Designing a minibinder against a Flavobacteriaceae STAS/SEC14 domain protein

The target was a STAS/SEC14 domain-containing protein from Flavobacteriaceae, possibly a single domain of the full protein. Its site was a mostly helical surface, with hydrophobic side chains bordered by charged and polar ones.

Target sequence: MPLKLKHTLNRDYLKVEILGERTAGMEVAESKAIWKEISELVNRKQKTRVLALMKVQGRLPINSAFQIAESAKNLGWSQNYKLAVVAGSEAVLMNIRLSEMIMTNLGYEMKLFGSARMARKWLLSD

Starting minibinder, 92 residues: SKELMKEIKKEEKLVKDMKQFLKELKQFIKQQEKKYRKLVADGKDKKKAKHQAKYVKDLKGLLKYEQKKLKKHKAKLRRLYKKGGIKGNVDD

Backbone model:
Amino acid sequence: MPLKLKHTLNRDYLKVEILGERTAGMEVAESKAIWKEISELVNRKQKTRVLALMKVQGRLPINSAFQIAESAKNLGWSQNYKLAVVAGSEAVLMNIRLSEMIMTNLGYEMKLFGSARMARKWLLSD
Amino acid sequence: SKELMKEIKKEEKLVKDMKQFLKELKQFIKQQEKKYRKLVADGKDKKKAKHQAKYVKDLKGLLKYEQKKLKKHKAKLRRLYKKGGIKGNVDD
């Protein structure tokens, strides 16, 4: 069952919603496809701030998270973009918890939140 | 009850996923420690080696945090088993 992307353009940021259930063995391919799509939207809509709501079921292995993070440049994700990611449950948060550290270590501006309000507040701050 | 069994299954899955995450995190930290040792041995970029050392330290902090969190969830699962009259082992 593939991941699905929904988006809403806001004046100050691009809001994306990622839904579905990860397919075992396809975690990297599915994630790369979604984040390539988001990168293309960011470029086309000229928005450098992204609010991502992660409503994804299924575990993301750490090596998969690392592979996705290393691919960010090739997927069109710029270090000038600011990404706030919202995980609404402990299960989802645990699945993506390390991604913030990996991405920050690679020089990207990314932060994980448990609430959309806090994510939006951080996303819009300077 | 039906509600309790749903909560037990949810907590069982979380504990299982946390155990697997911790196993993977330990392996990832070893990987990053190896990268650190190579940077030190090369001696070509002291700033990069210092950055990598901090990264490894932060990863180890996350490991400790997640281990404490797993302990709490195991305790919760034991309480749920007791409440449901279920004999189960959470310490695998």

On the target, I62, F66, M94, L98, M101 and I102 made up the hydrophobic part, while R59, E90, R97 and N105 offered polar partners. The binder met them with helix 1 and helix 2. All structures, and all verdicts on whether binding rose, fell or held steady, came from computation rather than measurement. Each mutant was made from and compared with the working design, meaning the best binder up to that point.

1. D17E+E66Q was about as likely to bind as the starting design, by the model. On helix 1, D17 had rested against target R59, whereas the longer glutamate only grazed target A91 and M94. On helix 2, E66 gave up its salt bridge to target R97, and the neutral glutamine lay against target M94. Binder L14 also picked up target A91. The salt bridge thus seemed dispensable here, though the new packing may have offset its loss. Neither substitution was kept.

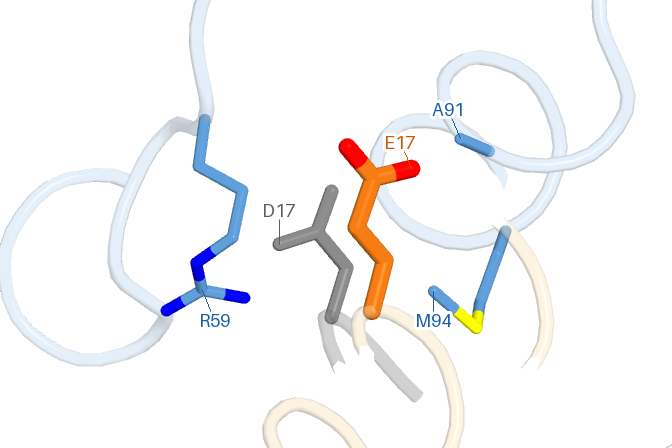
D17E beside target R59, A91 and M94, with the old side chain in gray, the new one in orange and target residues in blue. Each close-up shows one of several predicted models, with close polar atoms joined by dashes; the text goes by what most predictions agree on, which may be fewer bonds.

2. D17R+F21L made binding far less likely in the model. The binder could not be placed reliably, so only the old contacts offered clues. F21 on helix 1 had spanned target I62, M94 and L98, a patch that leucine may have been too small to cover. Arginine at 17 would also have brought a positive charge near target R59. Either could have been responsible, and both were dropped.

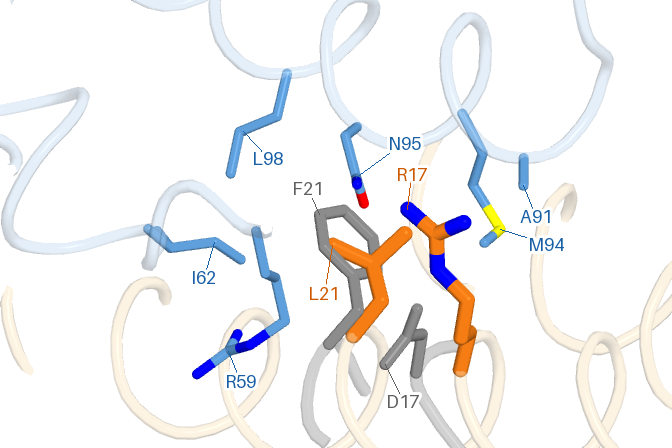
F21L and D17R with target R59, I62, A91, M94, N95 and L98.

3. With E24D+Q31H+E66R, predicted binding was far less likely, and no dependable complex emerged. E24 on helix 1 had formed a salt bridge with target R59 and a hydrogen bond to the backbone of target I62, which a shorter aspartate might not reach. E66R replaced the partner of target R97 with a like charge. Binder Q31 had only brushed target N63, making it the weaker suspect. The starting design stayed.

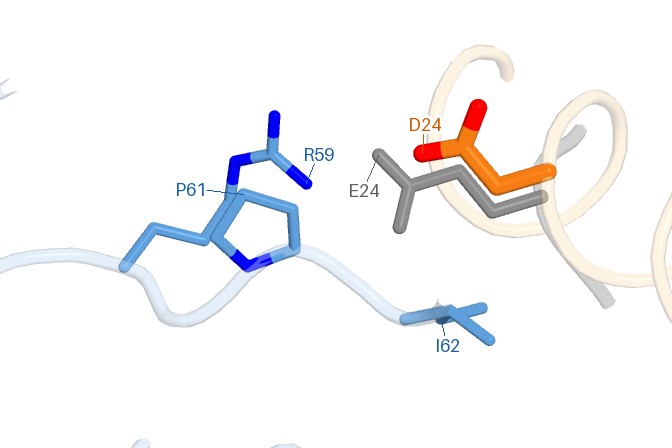
E24D with target R59, P61 and I62.

4. The model rated Y55V+L62A+E66Q far less likely to bind. On helix 2, Y55 had leaned on target N105, and L62 on target R97 and M101. The mutant had no trustworthy bound arrangement and was discarded. Since E66Q had been tolerated in mutant 1, the likelier cause was the packing surface removed by shrinking the other two side chains.

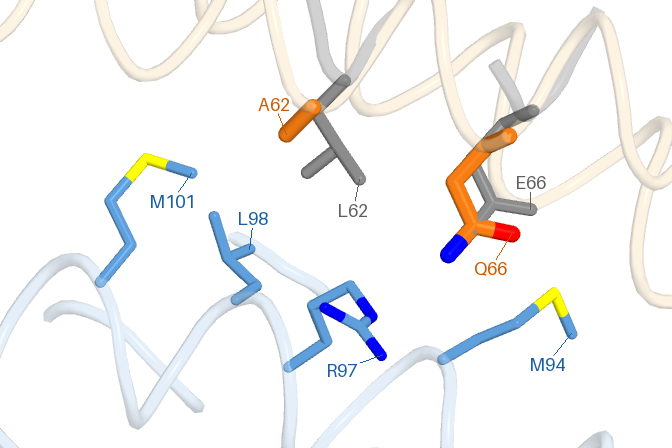
L62A and E66Q with target M94, R97, L98 and M101.

5. Y55F+K69L came out more likely to bind, by the model. Where tyrosine had met only target N105, F55 also reached target M101 and I102, suggesting that the ring settled into the hydrophobic surface more easily without its hydroxyl. K69 on helix 2 had formed a salt bridge with target E90 but sat close to the positive target R97. Leucine kept contact with E90 and shed both charge interactions. Elsewhere, binder L14 gained target A91, binder D58 gained target M101, and binder H51 added a hydrogen bond to the backbone of target N105, while binder L25 lost target L98. The credit could not be divided, and both substitutions entered the working design.

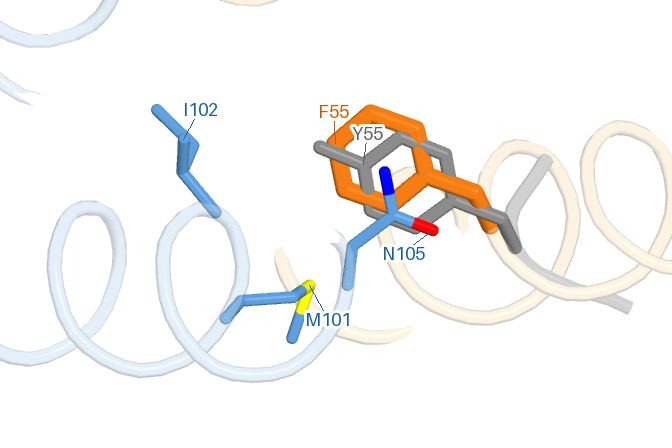
Y55F with target M101, I102 and N105.

6. A53G+D58N left the modelled likelihood of binding essentially unchanged. Position 53 on helix 2 had no lasting contact with the target as either residue. N58 lay against target M101 just as the aspartate had, so that contact apparently did not need a charge. The pair was not carried forward.

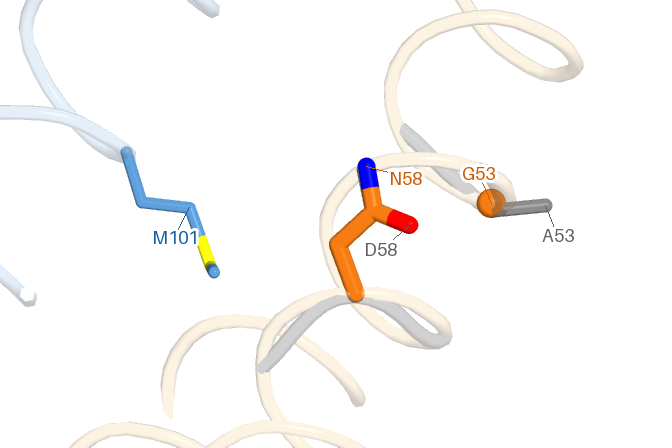
D58N and A53G with target M101.

7. L14F+L25I was less likely to bind according to the model. On helix 1, F14 kept target E90 and A91 and added M94, while I25 touched target I62 as leucine had. A like-charge approach between binder E66 and target E90 even disappeared. These contacts did not explain the decline, and the working design stood.

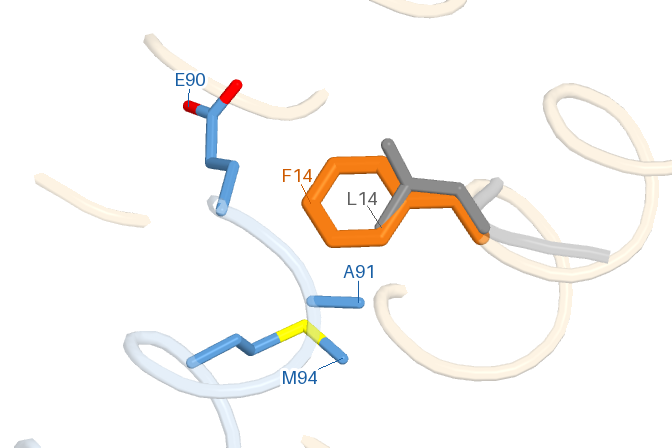
L14F with target E90, A91 and M94.

8. For L25R+F28A+F55L, the model found binding far less likely and gave no reliable placement. Binder L25 had contacted target I62, F28 on helix 1 had covered target I62, F66 and I102, and binder F55 had covered target M101, I102 and N105. Removing both rings while putting a charge beside that greasy surface plausibly dismantled the hydrophobic center of the interface. None of these was kept.

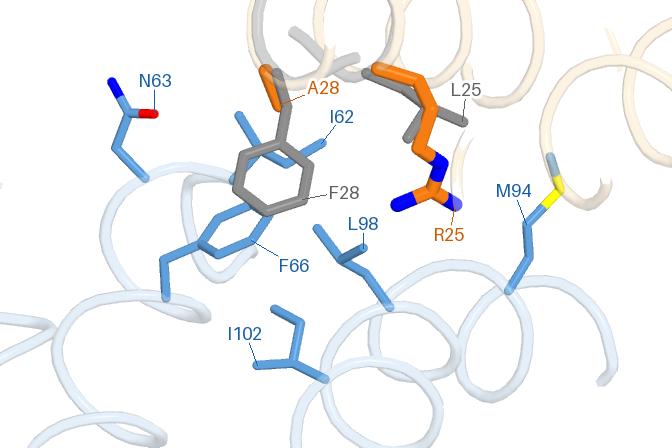
F28A and L25R with target I62, N63, F66, M94, L98 and I102.

9. L25F+K71E+Y81W made the design more likely to bind, by the model. F25 held on to target I62 and reached target L98, a contact that leucine had lost in mutant 5. Binder F21 gained target N95, and binder E66 gained target M94. Positions 71 and 81 on helix 2 made no persistent target contact before or after. Better filling by the ring at 25 was the natural reading, although no mutant isolated it and the other two could have acted through the binder's fold. All three joined the working design.

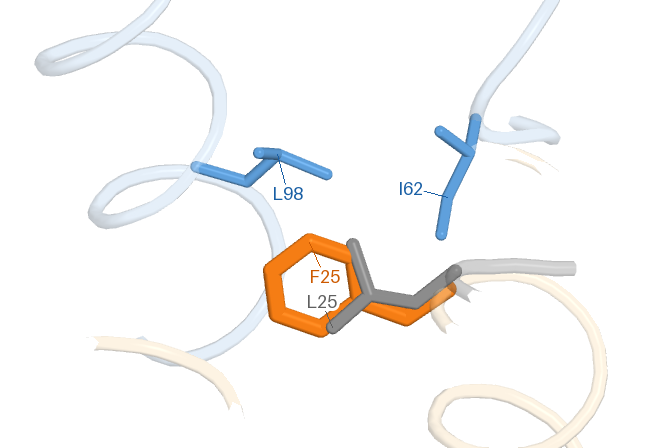
L25F with target I62 and L98.

10. Binding became less likely in the model with M18L+F55M. L18 on helix 1 still met target M94, but M55 retained only target N105, letting go of M101 and I102. Binder F28 also lost target I102, and binder L59 lost target M101. Target N105 lost a hydrogen bond from binder H51 and gained one from binder D58. The pattern suggested that a flexible methionine supported the surrounding packing less well than a rigid ring, though M18L may have contributed. Both were set aside.

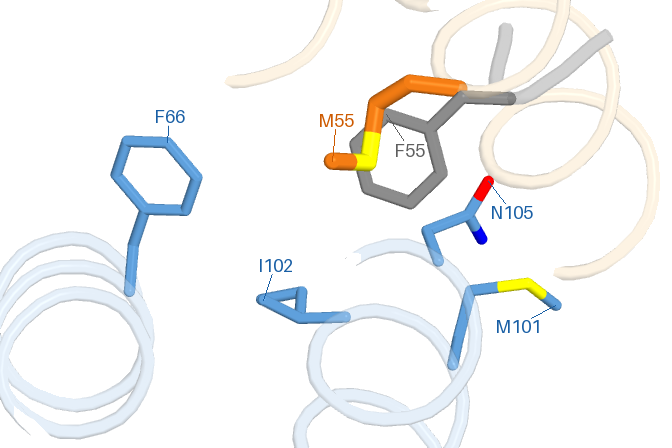
F55M with target F66, M101, I102 and N105.

11. L14E+Y65E+E66D was computed to be less likely to bind. Binder L14 had rested on target E90 and A91, and Y65 on helix 2 against target R97, but neither glutamate kept a stable contact. D66 preserved both the salt bridge to target R97 and the contact with target M94. That pointed to lost packing at 14 and 65, perhaps with repulsion between binder E14 and target E90. The working design was retained.

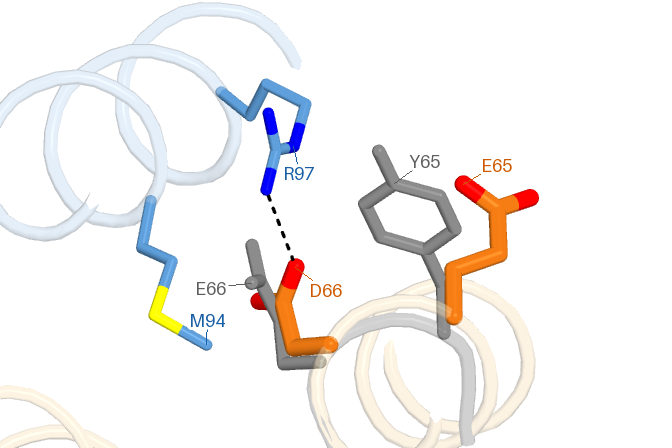
E66D and Y65E with target M94 and R97.

12. F28M+F55L lowered the predicted likelihood of binding. M28 kept target I62 and F66 but not I102, and L55 kept only target N105. Further away, binder F21 lost target N95 and L98, and binder L14 lost target A91. As in mutant 10, hydrophobicity alone seemed insufficient, since these nonaromatic replacements no longer reached target I102. Neither was adopted.

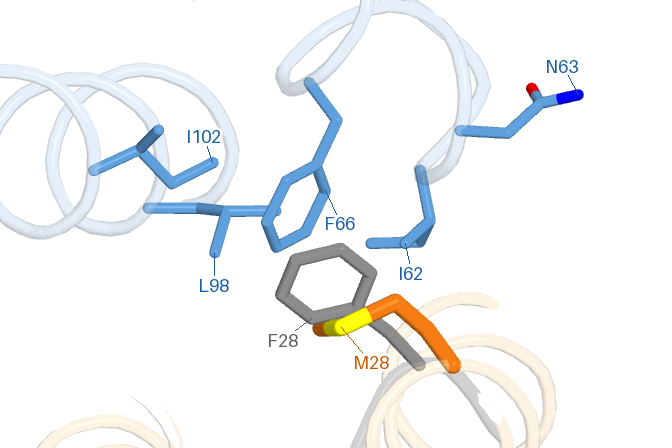
F28M with target I62, N63, F66, L98 and I102.

13. By the model, E24N+K35L was far less likely to bind. The shorter, neutral N24 lost the salt bridge to target R59 and the hydrogen bond to the backbone of target I62, and merely skimmed that isoleucine. K35 on helix 1 had made only glancing contact with target F66 and E70, and leucine made none that lasted. Because position 35 had contributed so little, losing the E24 anchor was the probable cause, consistent with mutant 3. The mutant was dropped.

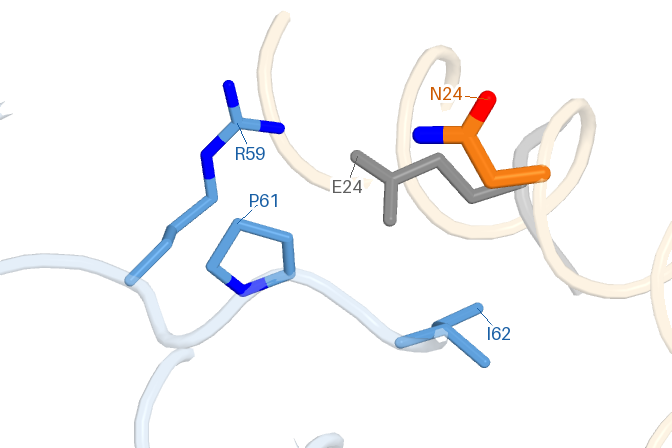
E24N with target R59, P61 and I62.

14. The model judged F25G+H51F+E66Q less likely to bind. Glycine at 25 lost target L98 and hardly reached target I62. F51 on helix 2, lacking histidine's ring nitrogens, lost the hydrogen bonds to target N105. Q66 held target R97 through a hydrogen bond in place of the salt bridge. Binder D17 and Q20 gained target R59, but binder F21 lost target N95 and binder F28 lost target I102. Given the earlier tolerance of E66Q, positions 25 and 51 were the likelier causes. Nothing was carried forward.

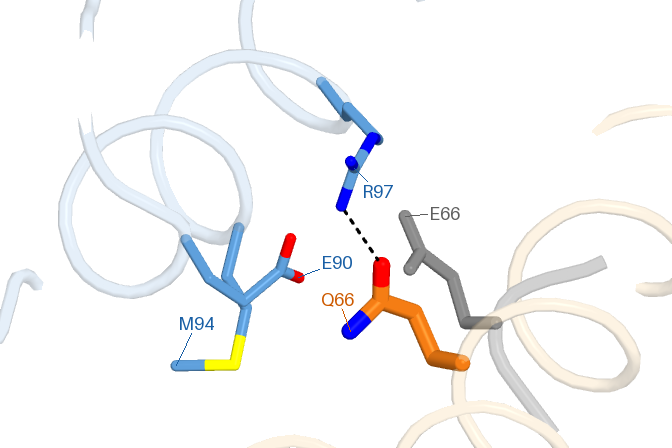
E66Q with target E90, M94 and R97.

15. F21M+K35R+E66I left the design far less likely to bind in the prediction. M21 kept target M94 and N95 but lost I62 and L98. I66 gave up the salt bridge to target R97 and only grazed target M94, and binder L14 lost target E90. R35 did gain a salt bridge to target E70 and contact with target F66, but this apparently could not compensate for the losses. The working design did not change.

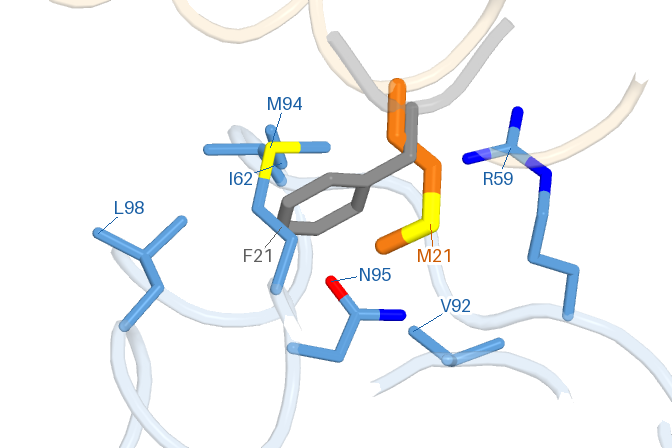
F21M with target R59, I62, V92, M94, N95 and L98.

16. With L59F+H73R, binding was less likely by the model. On helix 2, F59 extended from target M101 to L98 and I102, while position 73 remained in marginal contact with target E90. Binder F55 gained target F66 and L106, and binder D58 gained a hydrogen bond to target N105. However, binder F21 lost target L98, binder F28 lost target I102, and binder H51 lost its bond to the N105 backbone. The new ring may have displaced neighbors that already covered that surface. The pair was not kept.

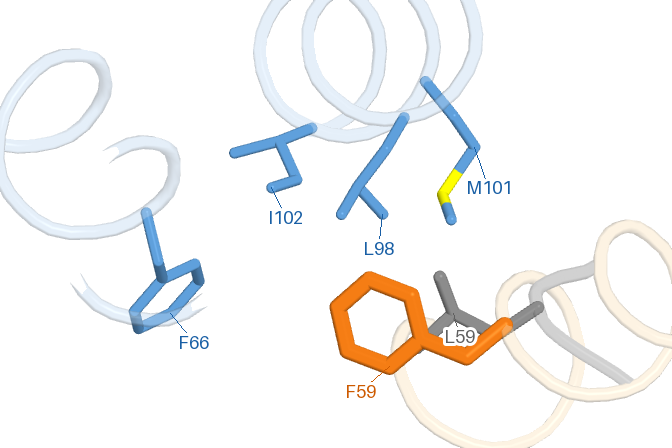
L59F with target F66, L98, M101 and I102.

The best design overall was mutant 9, carrying L25F+Y55F+K69L+K71E+Y81W. By the model it was far more likely to bind than the start, and its interface was predicted with confidence.

Final sequence: SKELMKEIKKEEKLVKDMKQFLKEFKQFIKQQEKKYRKLVADGKDKKKAKHQAKFVKDLKGLLKYEQKLLEKHKAKLRRLWKKGGIKGNVDD

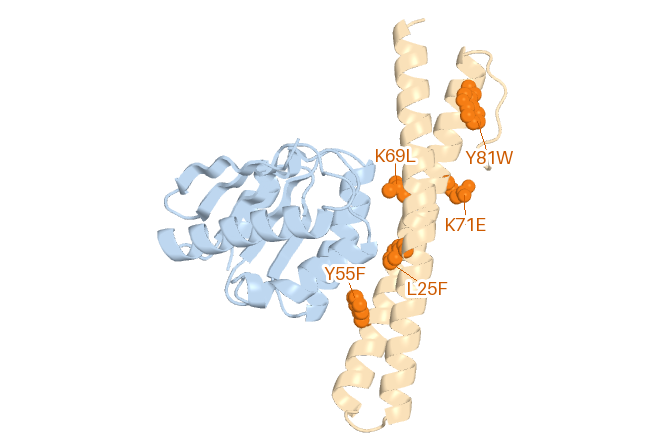
The whole final complex, with the target in pale blue, the binder in pale orange and the side chains that differ from the start as orange spheres.

For this target, the predictions favored phenylalanines at binder positions 21, 25, 28 and 55, together covering target I62, F66, M94, L98, M101 and I102. Binder M18, L59 and L62 filled in around them, with L14 and L69 against target E90 and Y65 against target R97. Among polar residues, they favored glutamate at 24, reaching target R59 and the I62 backbone, and histidine at 51, hydrogen bonding to target N105. The salt bridge from binder E66 to target R97 appeared more negotiable.

Since the substitutions came in groups, the things to avoid were inferences too. The predictions disfavored mutants that replaced the central rings with nonaromatic side chains, shortened or neutralized E24, put a charge at 14 or 25, or trimmed the packing at 62 and 65. They also disfavored those with an extra ring at 14 or 59, where leucine remained the preferred choice even though phenylalanine touched more of the target.